Target, an ANTAR domain-containing protein from Actinomycetota: MENREIELGTVEEASVAVARLLAVTHATYERRAQLEHALQSRIAIEQAKGVVAERYGLDLDDAFQLIRRAARTNRMKLHDLVGAIKPGEPSPPELVAVVSDGESV

Starting nanobody (VHH), numbered sequentially along its chain: EVQLLESGGGEVQPGGSLRLSCAASGFTYDNYTDSWYRQAPGKQREWVSHIKTDGTINYAESVKGRFTISRDNAKNTLYLQMSSLRAEDTAVYYCARAPTISGIVRFVWGQGTLVTVKP

The predicted pose of the binder on its target:
Amino acid sequence: MENREIELGTVEEASVAVARLLAVTHATYERRAQLEHALQSRIAIEQAKGVVAERYGLDLDDAFQLIRRAARTNRMKLHDLVGAIKPGEPSPPELVAVVSDGESV
Amino acid sequence: EVQLLESGGGEVQPGGSLRLSCAASGFTYDNYTDSWYRQAPGKQREWVSHIKTDGTINYAESVKGRFTISRDNAKNTLYLQMSSLRAEDTAVYYCARAPTISGIVRFVWGQGTLVTVKP
């Protein structure tokens, strides 16, 4: 009686443990995928900041603000504009427009 | 309103010198960067040099050692002394003031002055 109760209880405990492990494993893989996406996005942004900073004589924070302003003004996703900013290639028209379009009264 | 008026452009022989001036007038911010840019025909406007309010000065590699930026705060005037000029320096030169407002860079541009280096 005790061996069957222990064996039955052990199977139920094992089933719960497997279910918890699968849930944790699934959440861990989803979390990893989210973190990898964030890292890739961050790397692209930092590269674009460096290109803009060197190209326009800005420090990195000002370069980022300029990129964000260009994206906002042209109703673009930041990621799409960032992807168009590449070393050795001309600035995207959206960025050129913001640099050339100074503050007017 | 801030206004920027460039002067001193002209024609010069290779190896020659020119001094550009940029007179600023109107409201000034406490923190700003004064800059020179240039735009050759068919090319994008490119940065040449800047001077910040704290006196920090930087140059593009293509002009380093040949151009000198300076500012006379009493006259509110920015200068660019250009020497050892080359054909590739031919461009319209613009001064710009970029006052920082809440961390947002906004450019105020002059109308430009033409520098032509005859081959």

Every structure and binding outcome here is a computed prediction, not a measurement.

## Candidate 1

Gly103Asn + Phe107Met changed the binder's CDR3 loop. Gly103 had grazed target Gln65, while Phe107 had rested on target Val99 and shared a backbone hydrogen bond with target Glu103. Predicted affinity, with the starting design as template, decreased. No reliable pose emerged, so the contacts offered no explanation.

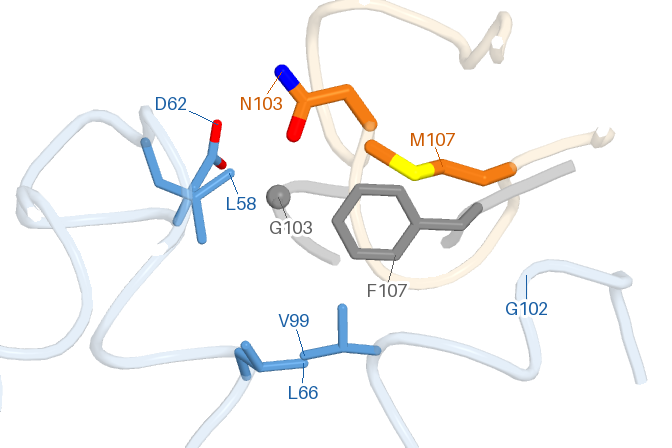
Gly103Asn + Phe107Met, with old side chains gray, new ones orange, and target residues, including Leu58, Leu66 and Val99, blue. Dashes in these pictures mark polar contacts in a single prediction; the description keeps to bonds found in a majority of the models.

## Candidate 2

Gly103His + Phe107Tyr replaced the same glycine near target Gln65 and added a hydroxyl to the ring on target Val99. The short version of the prediction: likely worse binding. The complex could not be modelled with confidence. Lost glycine flexibility or a more polar ring may have been responsible.

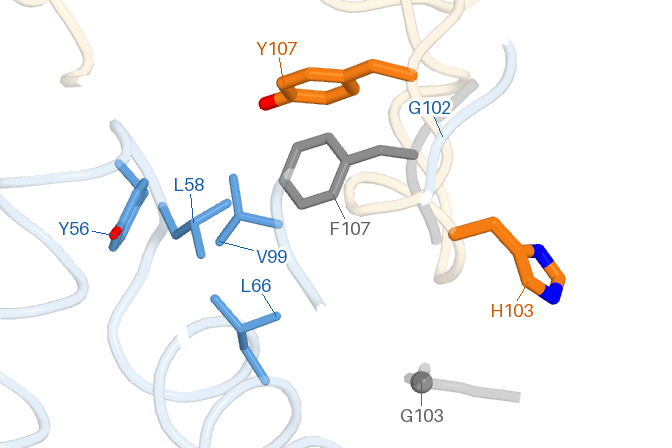
Gly103His + Phe107Tyr beside target Tyr56, Leu58, Leu66 and Val99.

## Candidate 3

Val105Thr + Phe107Ile altered the binder valine that lay against target Asp62, its backbone hydrogen-bonded to target Arg69, and removed the ring on target Val99. The prediction for this pair: a worse binder. Its pose was uncertain. Threonine is shaped like valine but more polar, a possible cost that could not be separated from the loss of the ring.

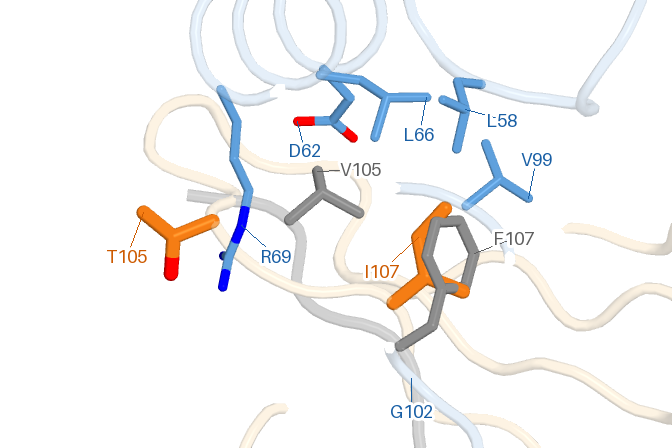
Val105Thr + Phe107Ile near target Asp62, Arg69 and Val99.

## Candidate 4

Arg106Tyr + Phe107His removed a positive charge close to target Arg69 and replaced the phenylalanine on target Val99. Relative to the template, computed affinity fell. There was no dependable pose, but any relief of charge repulsion may have been outweighed by putting polar histidine at a hydrophobic contact.

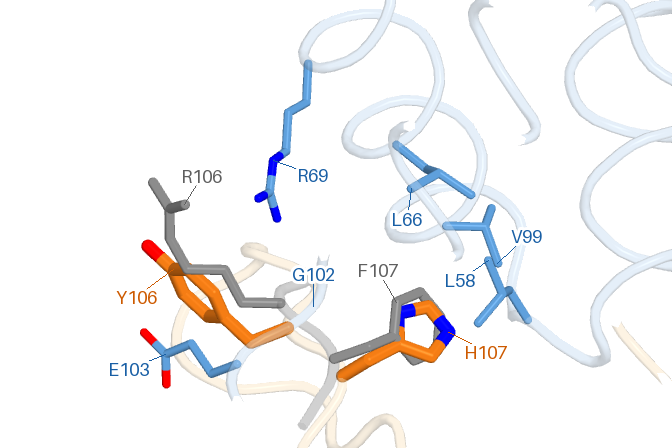
Arg106Tyr + Phe107His with target Arg69, Val99 and Glu103.

## Candidate 5

Tyr29Val + Phe107Asn changed a CDR1 tyrosine with no lasting target contact, along with the ring on target Val99. In short, binding was predicted to be worse. The binder could not be placed reliably. Small, polar Asn107 was the likelier cause, since only that mutation replaced a contact residue.

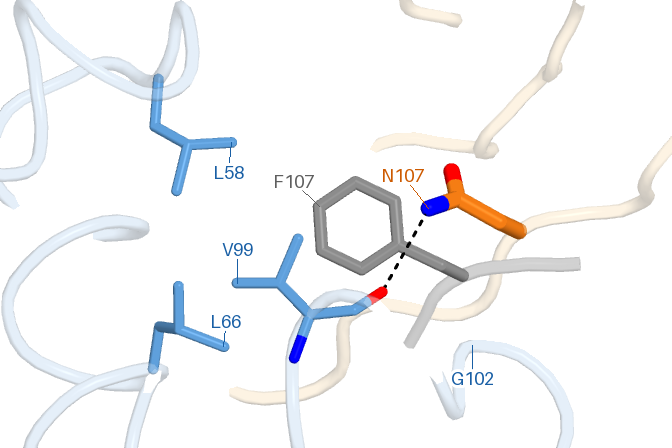
Phe107Asn among target Leu58, Leu66, Val99 and Gly102.

## Candidate 6

Ile104Asp + Arg106Phe replaced a CDR3 isoleucine that had no steady partner and the arginine beside target Arg69. The computed result: essentially no change in binding, so the starting design remained the template. Asp104 formed a salt bridge with target Arg72, and Phe106 lay against target Arg69. Binder Phe107 gained contact with target Leu66 but lost its backbone bond to target Glu103, so gains and losses may have cancelled.

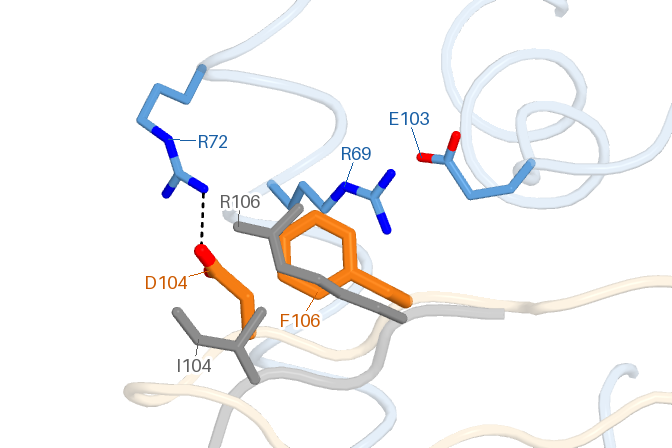
Ile104Asp + Arg106Phe with target Arg69, Arg72 and Glu103.

## Candidate 7

Pro99Leu + Val105Phe changed a CDR3 proline without stable target contacts and enlarged the valine on target Asp62. Predicted affinity increased, and this candidate became the template.

Phe105 spread across target Leu58, Asp62, Gln65 and Leu66 while keeping the backbone bond to target Arg69. Binder Phe107 picked up target Leu58 and Leu66, though its backbone bond to target Glu103 was lost. The larger side chain at 105 probably covered hydrophobic surface that valine could not reach. Leu99 found no steady partner, but removing proline may have reshaped the loop.

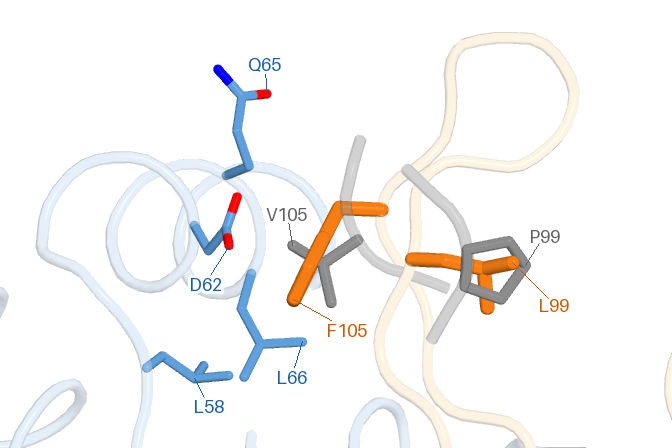
Pro99Leu + Val105Phe with target Leu58, Asp62, Gln65 and Leu66.

## Candidate 8

Ala98Ser + Phe105Val added a hydroxyl to a CDR3 alanine that brushed target Leu58 and removed the ring spanning target Leu58, Asp62, Gln65 and Leu66. The short version: likely worse binding, as modelled. Of those four, binder Val105 covered only Asp62, and Ser98 stayed at the fringe of the interface. A new hydrogen bond from binder Thr100 to target Asp62 apparently did not make up for the lost packing.

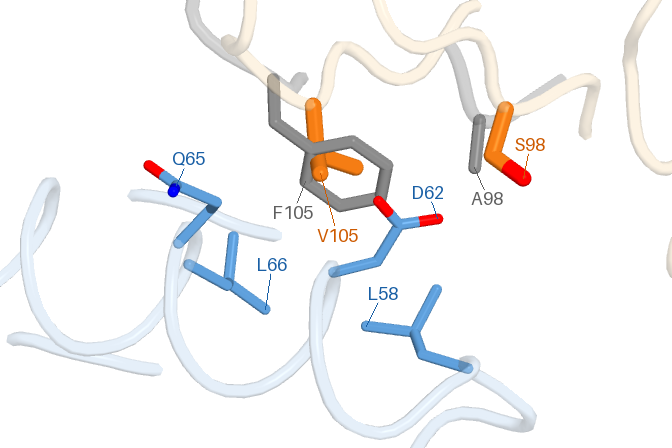
Ala98Ser + Phe105Val beside target Leu58, Asp62, Gln65 and Leu66.

## Candidate 9

Arg106Gln + Phe107Tyr neutralized the charge near target Arg69 and modified the ring lying on target Leu58, Leu66 and Val99. These two mutations: a worse predicted binder. Gln106 only skimmed target Arg69 and Glu103, and Tyr107 lost target Leu58, although framework Gln44 and Arg45 gained contacts with target Val96 and Ser100, respectively. As in candidate 2, a hydroxyl may have suited the hydrophobic patch poorly.

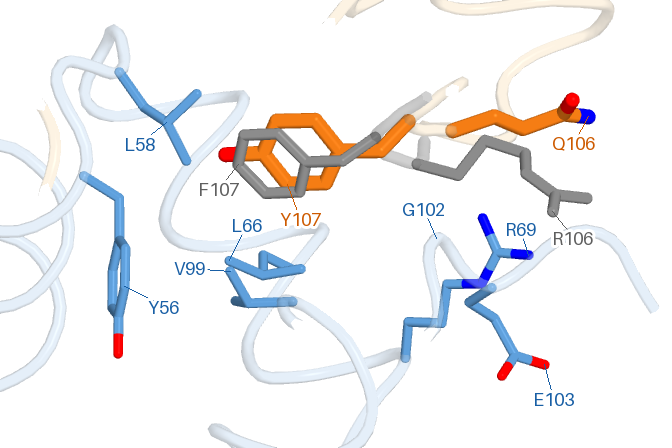
Arg106Gln + Phe107Tyr near target Leu58, Leu66, Arg69 and Val99.

## Candidate 10

Phe107Lys + Val108Ser replaced the same ring on target Leu58, Leu66 and Val99, plus a CDR3 valine in slight contact with target Gly102. Against the template, predicted affinity dropped sharply. No trustworthy pose was found. Burying a lysine charge among hydrophobic side chains would be costly, though the serine may also have contributed.

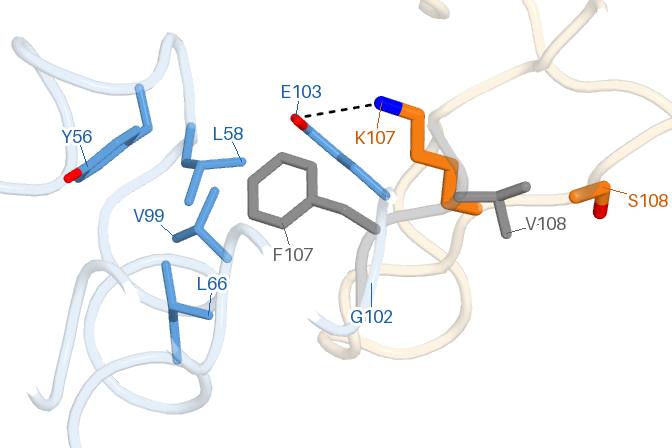
Phe107Lys + Val108Ser with target Leu58, Leu66, Val99 and Gly102.

## Candidate 11

Phe105His + Val108Tyr exchanged the ring covering target Leu58, Asp62, Gln65 and Leu66 and enlarged the valine near target Gly102. In brief, far worse binding was predicted. The pose was unresolved. Histidine may have been too polar for the target's leucines, or tyrosine too bulky at 108.

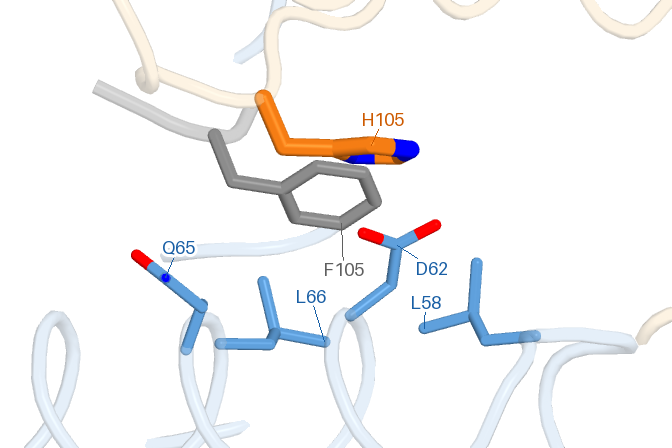
Phe105His beside target Leu58, Asp62, Gln65 and Leu66.

## Candidate 12

Ala98Leu + Arg106Tyr lengthened the alanine that just reached target Leu58 and replaced the arginine near target Arg69. The prediction for the pair: a better binder, which became the template.

Leu98 now pressed on target Leu58, and Tyr106 lay along Glu103 and Val105 in the target's C-terminal tail. Binder Ile101 also met target Val105, binder Gln44 reached target Val96, and the backbone of binder Gly103 bonded to target Gln65, while Phe105 lost target Leu66. Added packing and relief of charge repulsion were both plausible causes. Arg106Tyr had also appeared in candidate 4, so its value seemed to depend on the accompanying residues.

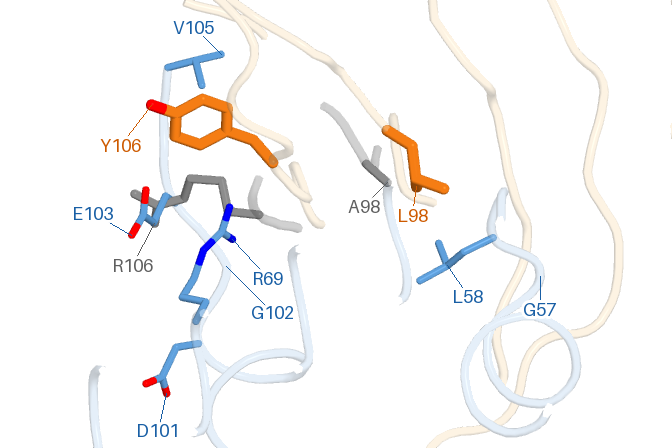
Ala98Leu + Arg106Tyr with target Leu58, Arg69, Glu103 and Val105.

## Candidate 13

Tyr106Phe + Phe107Ile removed the hydroxyl from the ring on the target's tail and replaced its neighbour, which touched target Leu58, Leu66 and Val99 and again shared a backbone bond with target Glu103. Computed affinity rose, and both mutations entered the template.

Phe106 kept the tail contacts. Ile107 kept the backbone bond without the old ring's packing, and binder Phe105 regained target Leu66. The contacts did not fully explain the gain, though a smaller hydrophobic residue may have let Phe105 settle. In candidate 3, Ile107 had had no such ring nearby.

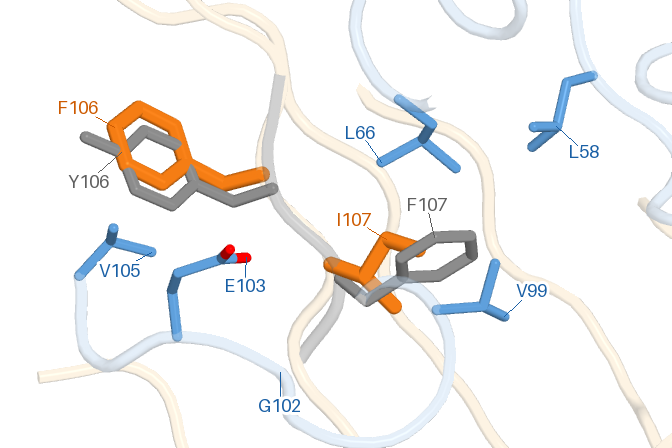
Tyr106Phe + Phe107Ile near target Leu66, Val99, Glu103 and Val105.

## Candidate 14

Leu98Met + Ile107Asn changed a leucine by now only lightly touching target Gly57 and Leu58, and the isoleucine backbone-bonded to target Glu103. The short version of the prediction: likely much worse binding. No pose was convincing. Asparagine could in principle make the same backbone bond, so the result hinted, like candidate 5, that hydrophobicity mattered at 107.

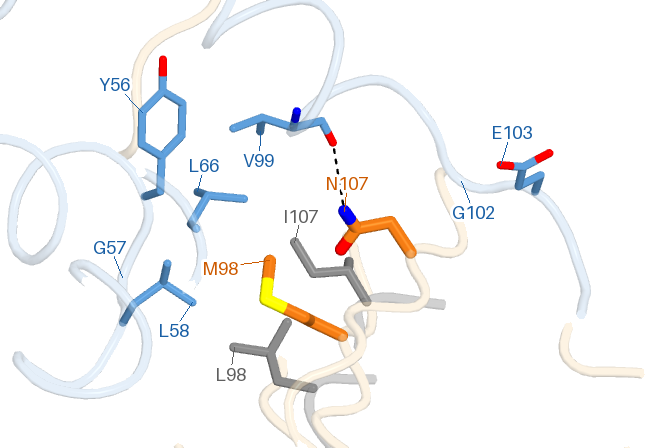
Leu98Met + Ile107Asn with target Gly57, Leu58, Val99 and Glu103.

## Candidate 15

Tyr29Arg + Thr100Ala altered two peripheral binder residues, which grazed target Val105 and Asp62, respectively. This combination: a far worse predicted binder. It gave no reliable pose, and such faint original contacts did not explain so large a loss.

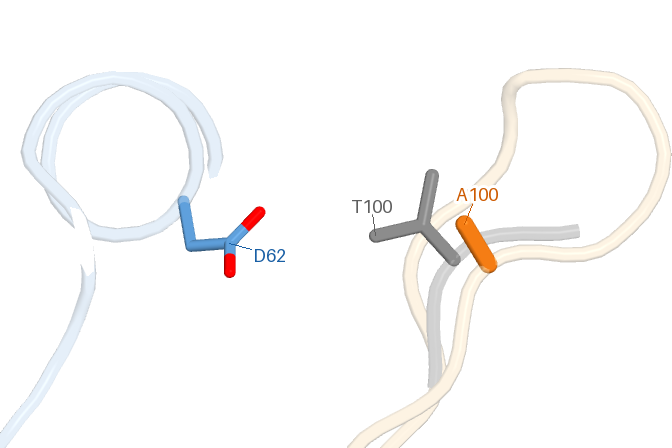
Thr100Ala, overlaid on the template's pose, beside target Asp62.

## Candidate 16

Leu98Ser + Phe106Arg shrank the leucine near target Gly57 and Leu58 and replaced the ring on target Glu103 and Val105. Modelled affinity decreased relative to the template. Ser98 made no lasting contact. Arg106 lay against target Ser104 and Val105 and hydrogen-bonded to that serine's backbone, but framework Val2 lost its backbone bond to target Val105. A shifted tail or the loss of hydrophobic bulk at 98 could have been the cause.

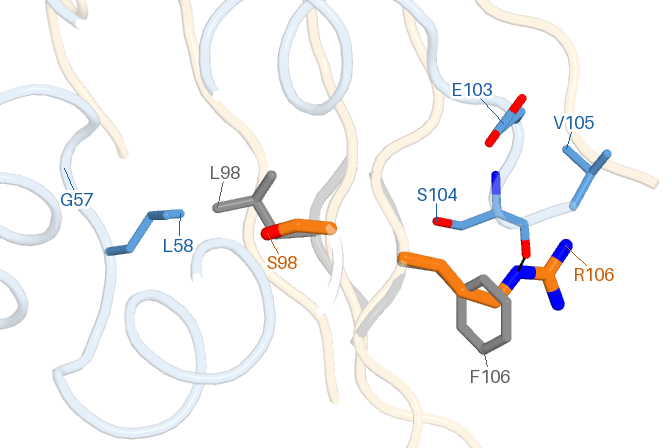
Leu98Ser + Phe106Arg with target Leu58, Glu103, Ser104 and Val105.

## Candidate 17

Ile101Gln + Gly103Leu replaced the isoleucine resting on target Val105 and the glycine whose backbone bonded to target Gln65. Put briefly, much weaker binding was predicted. Neither new residue held a steady contact. Binder Val2 lost its bond to the tail, and Phe105 lost target Leu58 and a backbone bond to target Gln65, although Leu98 gained target Asp62. Losses this widespread suggested a rearranged loop, perhaps because its shape depended on glycine.

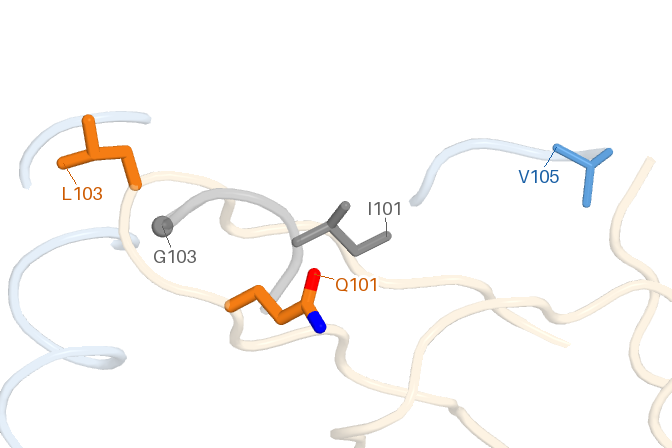
Ile101Gln + Gly103Leu with target Val105.

## Candidate 18

Phe105Val + Ile107Phe restored two starting residues, replacing the ring across target Leu58, Asp62, Gln65 and Leu66 and the isoleucine bonded to target Glu103. The double reversion: a far worse binder, by prediction.

Binder Val105 kept only target Asp62 and the backbone bond to target Arg69. Phe107 met target Leu66 and Val99 but lacked the bond to target Glu103. Binder Val2 and Ile101 let go of the tail, and Gly103 lost its bond to target Gln65. New contacts from Leu98 to target Leu58 and Thr100 to target Asp62 did not compensate. A ring seemed more useful at 105 than at 107.

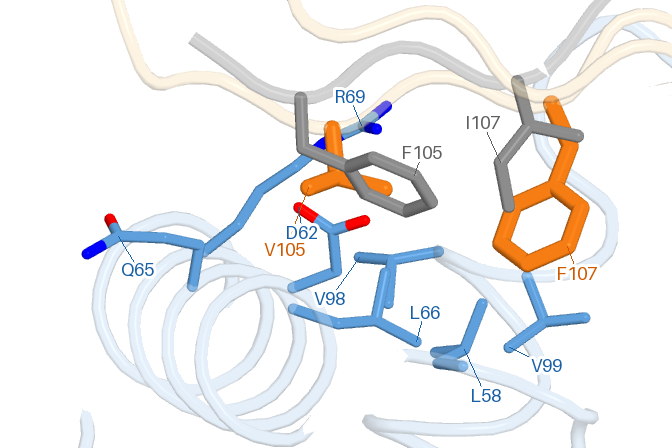
Phe105Val + Ile107Phe among target Leu58, Asp62, Gln65, Leu66 and Val99.

## Candidate 19

Lys52Asn + Ile107Lys replaced the CDR2 lysine salt-bridged to target Asp59 and the isoleucine backbone-bonded to target Glu103. Predicted affinity fell far below the template's. No pose could be assigned confidently. Removing the salt bridge and placing a charge beside the target's hydrophobic patch were both plausible causes.

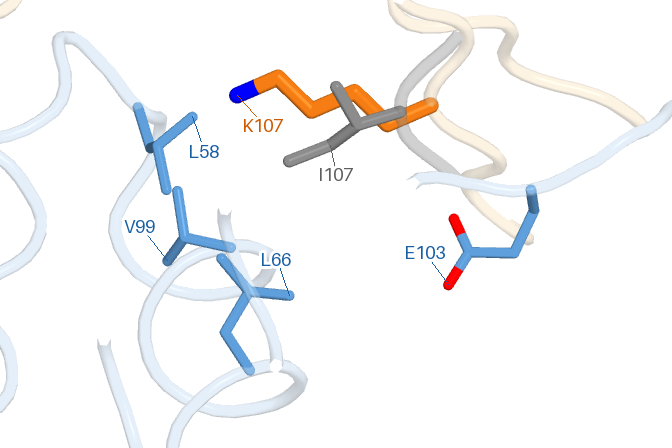
Ile107Lys, overlaid on the template's pose, near target Leu58, Leu66, Val99 and Glu103.

## What the predictions favored

The best design was candidate 13: EVQLLESGGGEVQPGGSLRLSCAASGFTYDNYTDSWYRQAPGKQREWVSHIKTDGTINYAESVKGRFTISRDNAKNTLYLQMSSLRAEDTAVYYCARLLTISGIFFIVWGQGTLVTVKP

It carried Ala98Leu + Pro99Leu + Val105Phe + Arg106Phe + Phe107Ile, all in CDR3, and was predicted to bind far better than the start, with a confidently modelled interface.

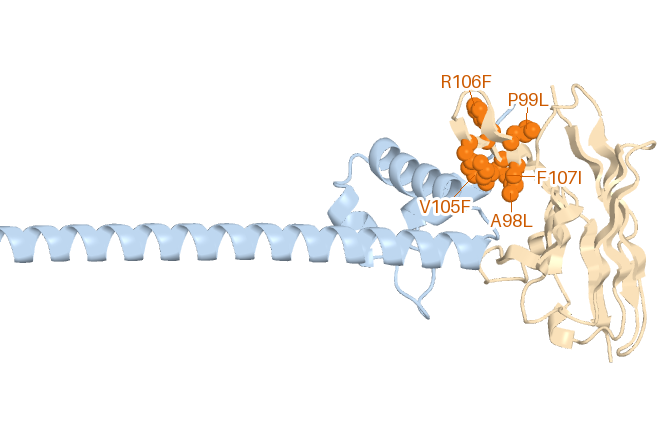
The final complex, with the target pale blue, the binder pale orange, and side chains that differ from the start as orange spheres.

Because mutations came in pairs, the preferences at single positions were inferences. The predictions favored phenylalanine at binder position 105, covering target Leu58, Asp62, Gln65 and Leu66, and an uncharged aromatic at 106, which joined Ile101 against the target's tail. Alongside those rings, they favored hydrophobic isoleucine at 107, backbone-bonded to target Glu103, and glycine at 103, backbone-bonded to target Gln65. The roles of the binder's leucines at 98 and 99 were less clear.

Outside CDR3, the modelled interface rested on aromatic Tyr37 and Trp47 against target Tyr56, and Trp109 against target Val99. Polar His50 and Gln44 hydrogen-bonded to the backbone of target Gly57 and Ser91, respectively, positive Lys52 paired with target Asp59, and the backbone of Val2 held the end of the tail.

The predictions disfavored candidates with polar or charged residues at binder position 107, smaller or more polar residues at 105, or serine at 98. They also argued for caution in replacing binder Tyr29, Lys52, Thr100, Ile101, Gly103 or Val108, even where the contact looked slight.